The binder covered a largely helical surface of a BON domain-containing protein from the Rhizobium/Agrobacterium group, where exposed nonpolar side chains lay among charged and polar ones. Structures and binding effects described here were computed rather than measured.

Target sequence: MDDLSLRVRVLEILERLPLITPSDIGVAVHQGVVVLTGHVSEASHKGIIEFAILNLPNVRGLAQKIRVFADLEFLDTDEEIARRMLRMIEWNLSMKGRDVRVRVEDRWITLTGHVGCSDDFERAEQVARMVRGCAGLHNHLVVSSSRRADADPLESVA

Starting minibinder, 89 residues: SEEKLPFTATLEGTTVTLTMTRNDFIKFVEDMIKYLGSKEAEKMLKKLKKVKDKEEFIEFAEKILITLMKLYNKYIAEVEEEEEEEENN

Predicted starting complex, target first:
Amino acid sequence: MDDLSLRVRVLEILERLPLITPSDIGVAVHQGVVVLTGHVSEASHKGIIEFAILNLPNVRGLAQKIRVFADLEFLDTDEEIARRMLRMIEWNLSMKGRDVRVRVEDRWITLTGHVGCSDDFERAEQVARMVRGCAGLHNHLVVSSSRRADADPLESVA
Amino acid sequence: SEEKLPFTATLEGTTVTLTMTRNDFIKFVEDMIKYLGSKEAEKMLKKLKKVKDKEEFIEFAEKILITLMKLYNKYIAEVEEEEEEEENN
């Protein structure tokens, strides 16, 4: 299993874990070593994450840099909300070569740019509702035409 | 109680090592049991909380880790089986 496939598997596992907010956790994989960053509200939650990742068959190592903050509410700055939204977009949308931009003001997320289908437009709204600290969403994404143009390198397919 | 201890368990070639305090490990087990549901694991946890000796605590905690690995593997297999059935109809 290569690093990209392992990273996808780790992201899938994070979505299934109890008490874990996937948008708070950053994942990188290098030569089979999983590197985790971000934060959790309790030290025991780091154990849940490590347990699940180390239980995967192709993990050669784990570098855990997750910080514990007992009150994550103070981390709900506009900058942090933007980072969470970008992580969730990466995990949930067909993002290859697409220009999606995130702006956050007073905890309101504004999305601009292009997506390849209406499913991605609607999924972006679902994802925004899951971002901790988000007060609302202005979804200004433009959906590309679904009419077939064959050999279009910008075509996005679900 | 603030000393971090290494807890290592191996099941079928997979090794899990968690390094945390005794209290954090107990909380971790409580959270996993709440999610996975197991009366056996609940009984083991109650016994673990009574263990005073550090080396005995580590040994018993590692038995609980093996139990959690089995429960988690079963849970993941069931989730993946349901996803495959939805795809195949």

The binder's second strand and first and third helices surrounded target F51 and its neighbors. Farther out, binder E80 and E83 formed salt bridges with target R9 and R16. Each variant was compared with the parent sequence, the best design up to that point.

The first variant combined F to L at position 28, M to S at position 69 and Y to F at position 72, and its predicted effect was negative. Binder F72 reached target I13 and L17, and S69 hydrogen-bonded to target N55. However, the smaller L28 no longer touched target F51, a loss that may have outweighed these gains.

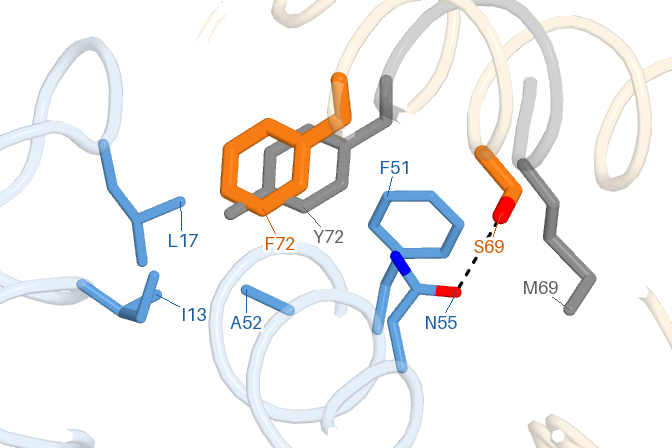
Y to F at position 72 and M to S at position 69 near target I13, L17, F51 and N55, with old side chains gray, new ones orange and target residues blue. In every panel, a dashed line is a polar contact in that particular model; only those that persist from model to model count as bonds in the text.

T to V at position 14, L to E at position 65 and Y to W at position 72 scored far below the parent sequence. No reliable complex was modelled. Binder L65 and Y72 had both packed against target F51, where a charge or a bulkier ring may have fitted poorly.

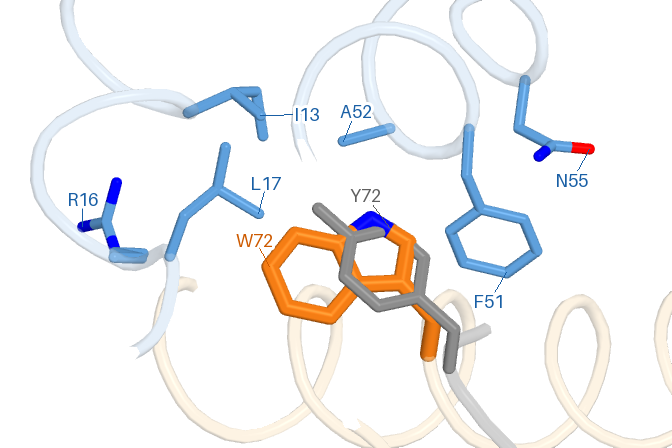
Y to W at position 72, with target I13, F51, A52 and N55.

Mutating T to V at position 15, L to V at position 65 and Y to E at position 72 was predicted to be strongly deleterious, and left the binder's placement uncertain. Binder T15 had only grazed target L54, so the likelier cause was the loss of nonpolar bulk around target F51 at the other two positions.

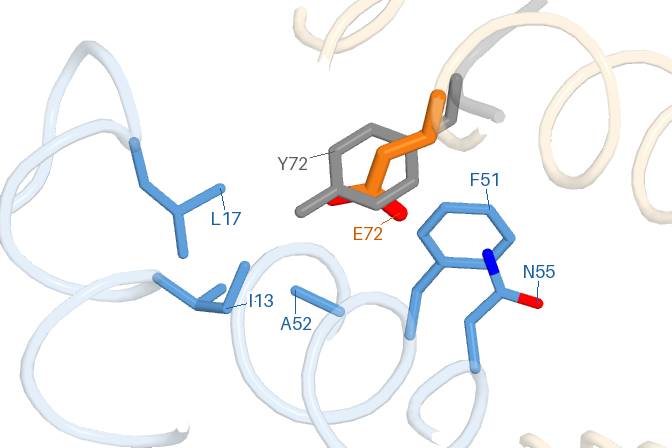
Y to E at position 72, beside target F51, A52 and N55.

For D to E at position 24, L to V at position 68 and E to L at position 80, the predicted effect was negative. Binder E24 remained peripheral and V68 still met target F51. Leucine at position 80 could not keep the salt bridge to target R9, which probably contributed.

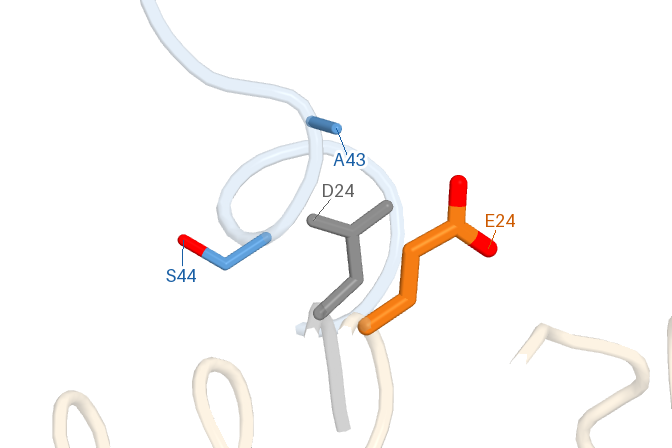
D to E at position 24, near target A43 and S44.

A variant with L to Q at position 18, Y to R at position 35 and E to I at position 83 scored far lower, with no dependable binding geometry. It replaced binder side chains that had packed against target E50, F51 and P18, and removed the charge paired with target R16. Any of these changes could have mattered.

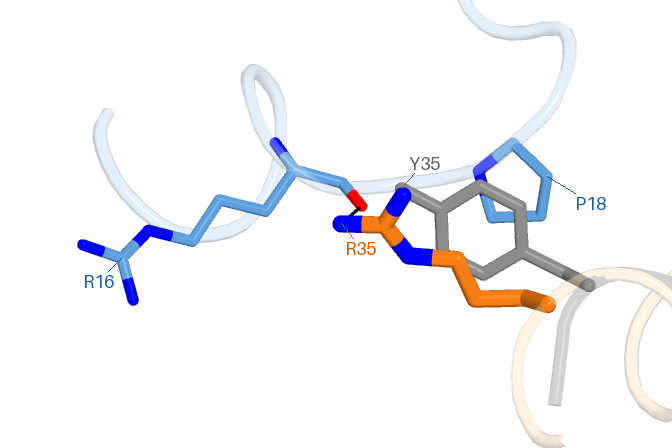
Y to R at position 35, with target R16 and P18.

V to L at position 16, F to L at position 28 and M to L at position 69 had a strongly negative predicted effect. The model could not place the binder with confidence. All three original side chains had touched target F51, suggesting that shape mattered there as well as hydrophobicity.

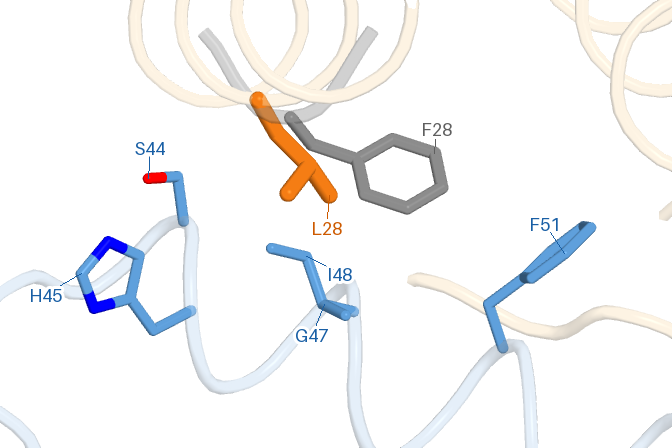
F to L at position 28, overlaid on the parent complex near target G47, I48 and F51.

T to V at position 14, M to I at position 32 and L to F at position 65 were together predicted to be highly deleterious. Binder I32 and F65 retained their partners, but V14 only brushed target L54 and N55. Binder V16 and L68 lost contact with target F51, perhaps because the reshaped side chains crowded its pocket.

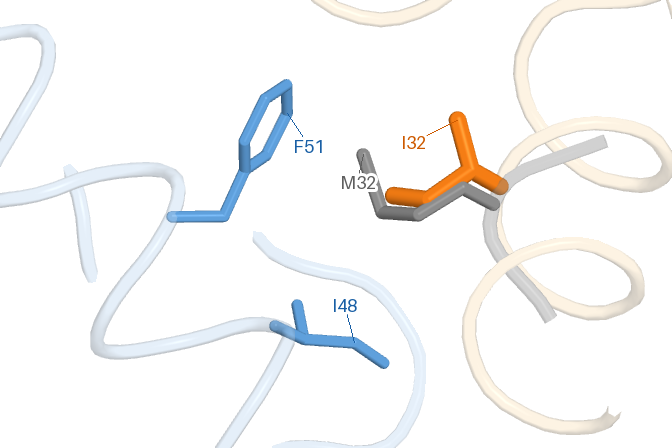
M to I at position 32, beside target I48 and F51.

The combination of L to N at position 11, E to K at position 59 and M to Q at position 69 scored above the parent sequence and replaced it. Binder Q69 still packed against target F51, while its amide added a hydrogen bond to target N55. Positions 11 and 59 made no stable target contact before or after. Glutamine was thus a plausible source of the gain, although it was not tested alone.

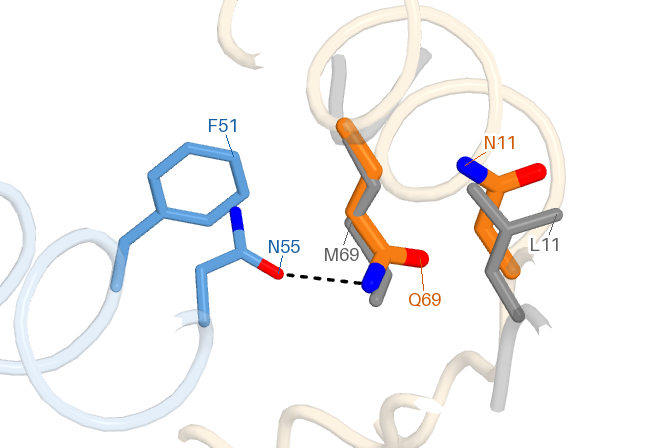
M to Q at position 69 and L to N at position 11, with target F51 and N55.

With L to F at position 65, N to P at position 73 and E to K at position 80, the predicted effect was strongly negative. The binder shifted, and K80 lay against target R16 instead of pairing with R9. Despite new contacts with target L54 and S44, binder T14 and Q69 lost their interactions with target N55, and V16 left target F51. Proline may also have distorted the third helix.

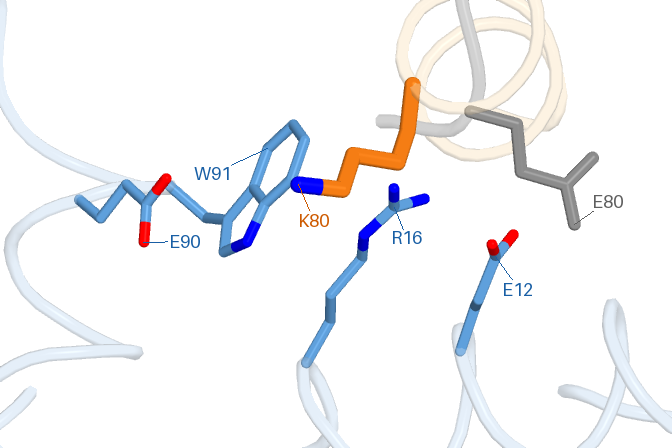
E to K at position 80 near target E12 and R16, with the parent binder overlaid on the variant complex.

M to F at position 20, D to A at position 24 and F to L at position 28 scored far below the parent sequence, yielding no credible complex. Binder M20 and D24 had been marginal contacts, whereas F28 had spanned target G47, I48 and F51. Losing that ring was a likely contributor.

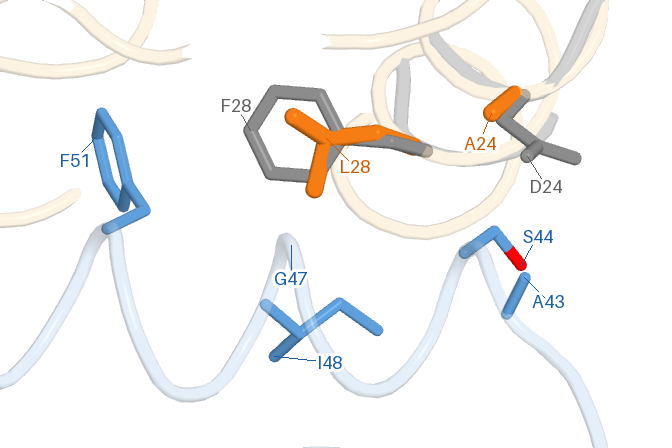
F to L at position 28 and D to A at position 24, overlaid on the parent complex near target S44, G47 and F51.

Changing M to R at position 20, M to F at position 32 and L to K at position 68 was predicted to be severely deleterious. The binding mode was unresolved. Binder M32 and L68 had lined the pocket for target F51, which may have tolerated neither a rigid ring nor a buried charge at those sites.

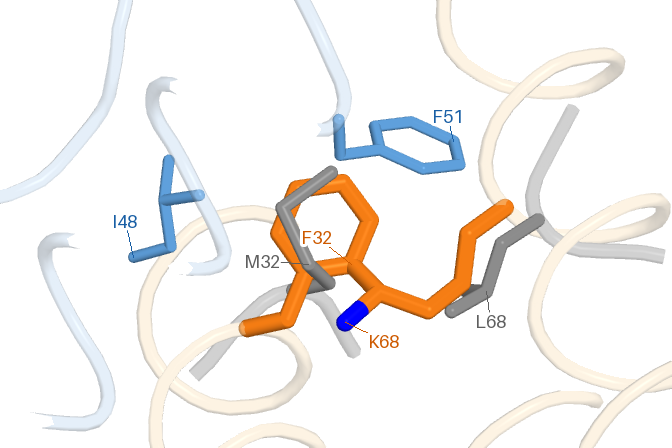
M to F at position 32 and L to K at position 68, overlaid on the parent complex beside target I48 and F51.

L to N at position 68, Y to F at position 75 and E to A at position 80 also scored far lower, without a trustworthy placement. Binder Y75 had only skimmed target R16. More probable causes were the polar replacement beside target F51 and the removal of the charge facing target R9.

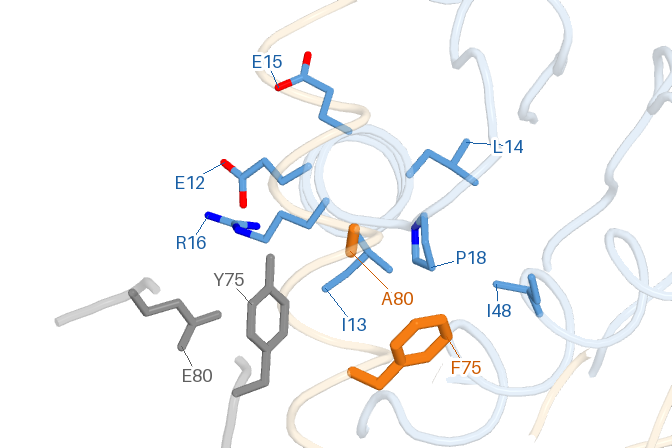
Y to F at position 75 and E to A at position 80, overlaid on the parent complex near target E12, I13 and R16.

The predicted effect of T to I at position 15, T to W at position 17 and L to Y at position 68 was strongly negative. Binder I15 remained marginal, W17 packed more closely against target L54, and Y68 still contacted target F51. These contacts did not explain the decline.

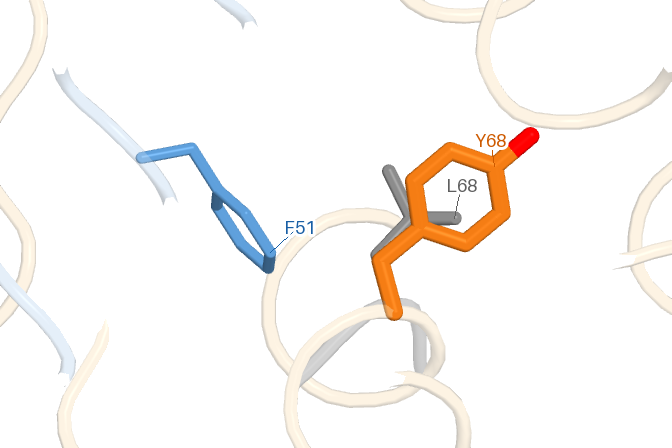
L to Y at position 68 beside target F51, with the parent binder overlaid on the variant complex.

T to I at position 14, D to I at position 31 and E to K at position 40 were predicted to be beneficial, and this variant became the parent sequence. Binder I14 kept its contact with target N55 and extended to P57. Binder D31 had hydrogen-bonded to target S44, but its negative charge lay close to target E42 and against nonpolar L19 and I48. Isoleucine gave up the bond, removed the charge and packed against target P18, L19 and I48, probably a better chemical match. Position 40 stayed out of steady contact, and the individual contributions were not separated.

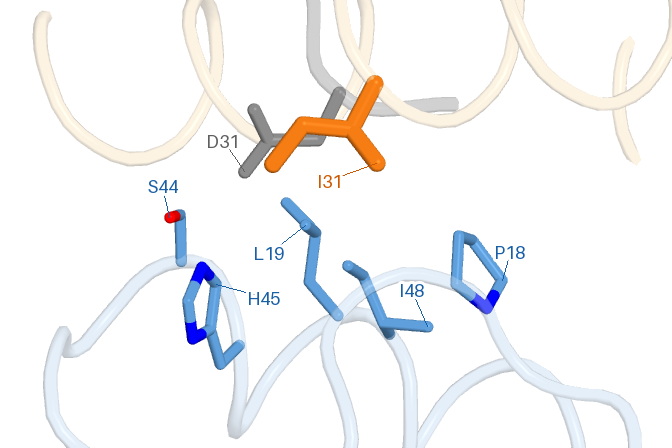
D to I at position 31, among target P18, L19, S44 and I48.

F to D at position 28, V to M at position 79 and E to L at position 80 scored far below the new parent sequence. No convincing complex emerged. Aspartate presumably suited the nonpolar target patch at G47, I48 and F51 poorly, and the acidic partner for target R9 was gone as well.

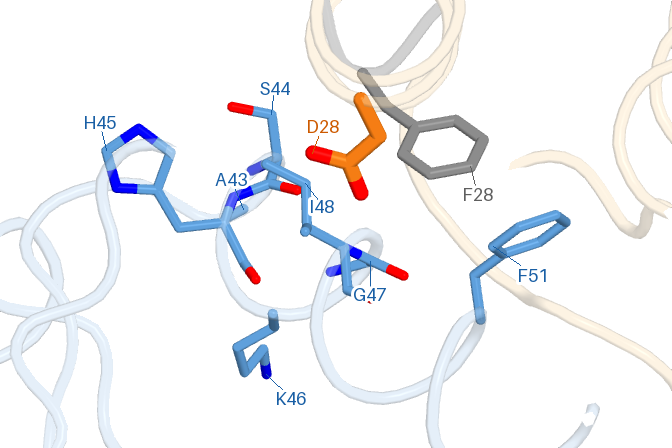
F to D at position 28, overlaid on the parent complex near target G47, I48 and F51.

A strongly negative effect was predicted for L to N at position 18, L to F at position 65 and Y to K at position 72, again without a reliable orientation. Binder L18 had rested on target E50, L65 on F51, and Y72 on F51, A52 and N55. Lysine probably could not replace tyrosine's broad packing face.

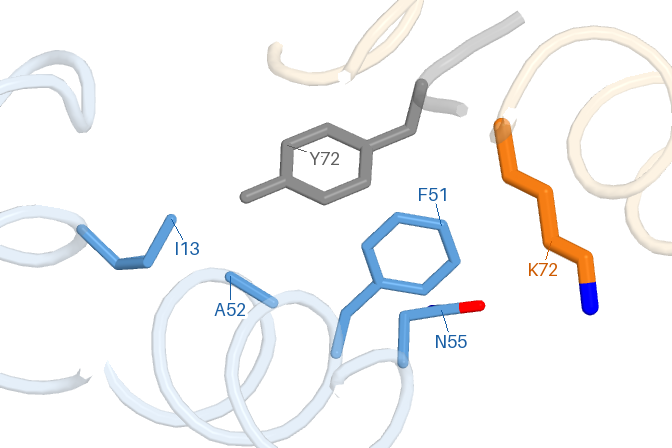
Y to K at position 72, overlaid on the parent complex beside target F51, A52 and N55.

F to L at position 28, Q to E at position 69 and I to F at position 76 were predicted to be highly deleterious. Binder F76 packed against target I13 and R16, and binder K27 gained a salt bridge to target E42. However, L28 fell short of target F51, and E69 touched target N55 without the hydrogen bond, suggesting that peripheral gains could not offset central losses.

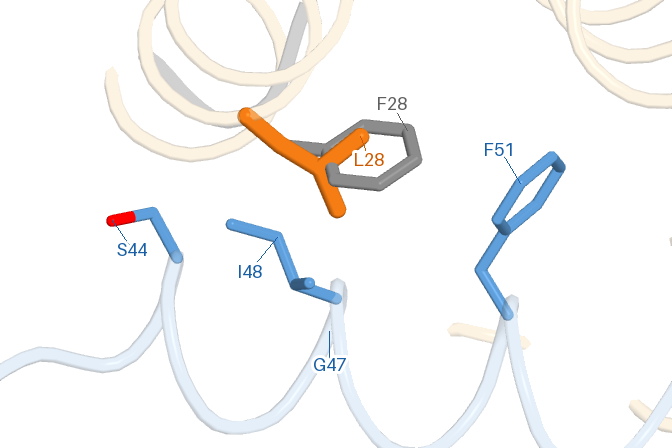
F to L at position 28, with target G47, I48 and F51.

The best design overall scored above the starting binder and had a confidently predicted interface. It carried L to N at position 11, T to I at position 14, D to I at position 31, E to K at positions 40 and 59, and M to Q at position 69.

Final sequence: SEEKLPFTATNEGITVTLTMTRNDFIKFVEIMIKYLGSKKAEKMLKKLKKVKDKEEFIKFAEKILITLQKLYNKYIAEVEEEEEEEENN

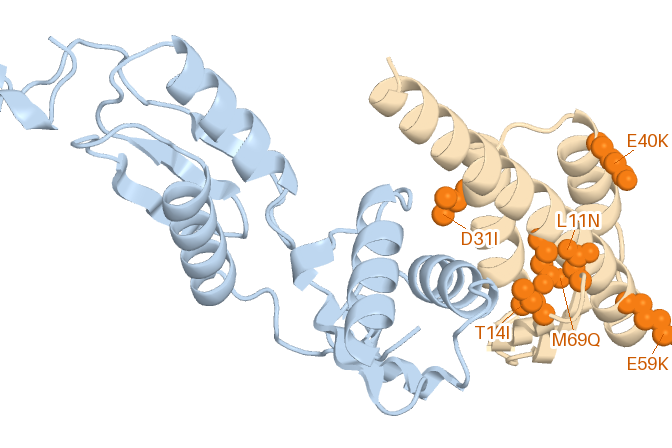
The final complex, with the target pale blue, the binder pale orange and side chains differing from the start as orange spheres.

The predictions favored a close-fitting, mostly nonpolar pocket around target F51, built from binder V16, F28, M32, L65, L68, Q69 and Y72. Position 69 was best served by a long, neutral side chain that also hydrogen-bonded to target N55. Isoleucine suited position 31, facing target P18, L19 and I48, and position 14, facing target N55 and P57. At the rim, binder L18 and Y35 covered target E50 and P18, while glutamates at positions 80 and 83 complemented target R9 and R16. Although mutations were only assessed in groups, the predictions argued against shrinking binder F28, placing charges or larger rings in the F51 pocket, introducing proline into the third helix, or removing the acidic partners of the target's arginines.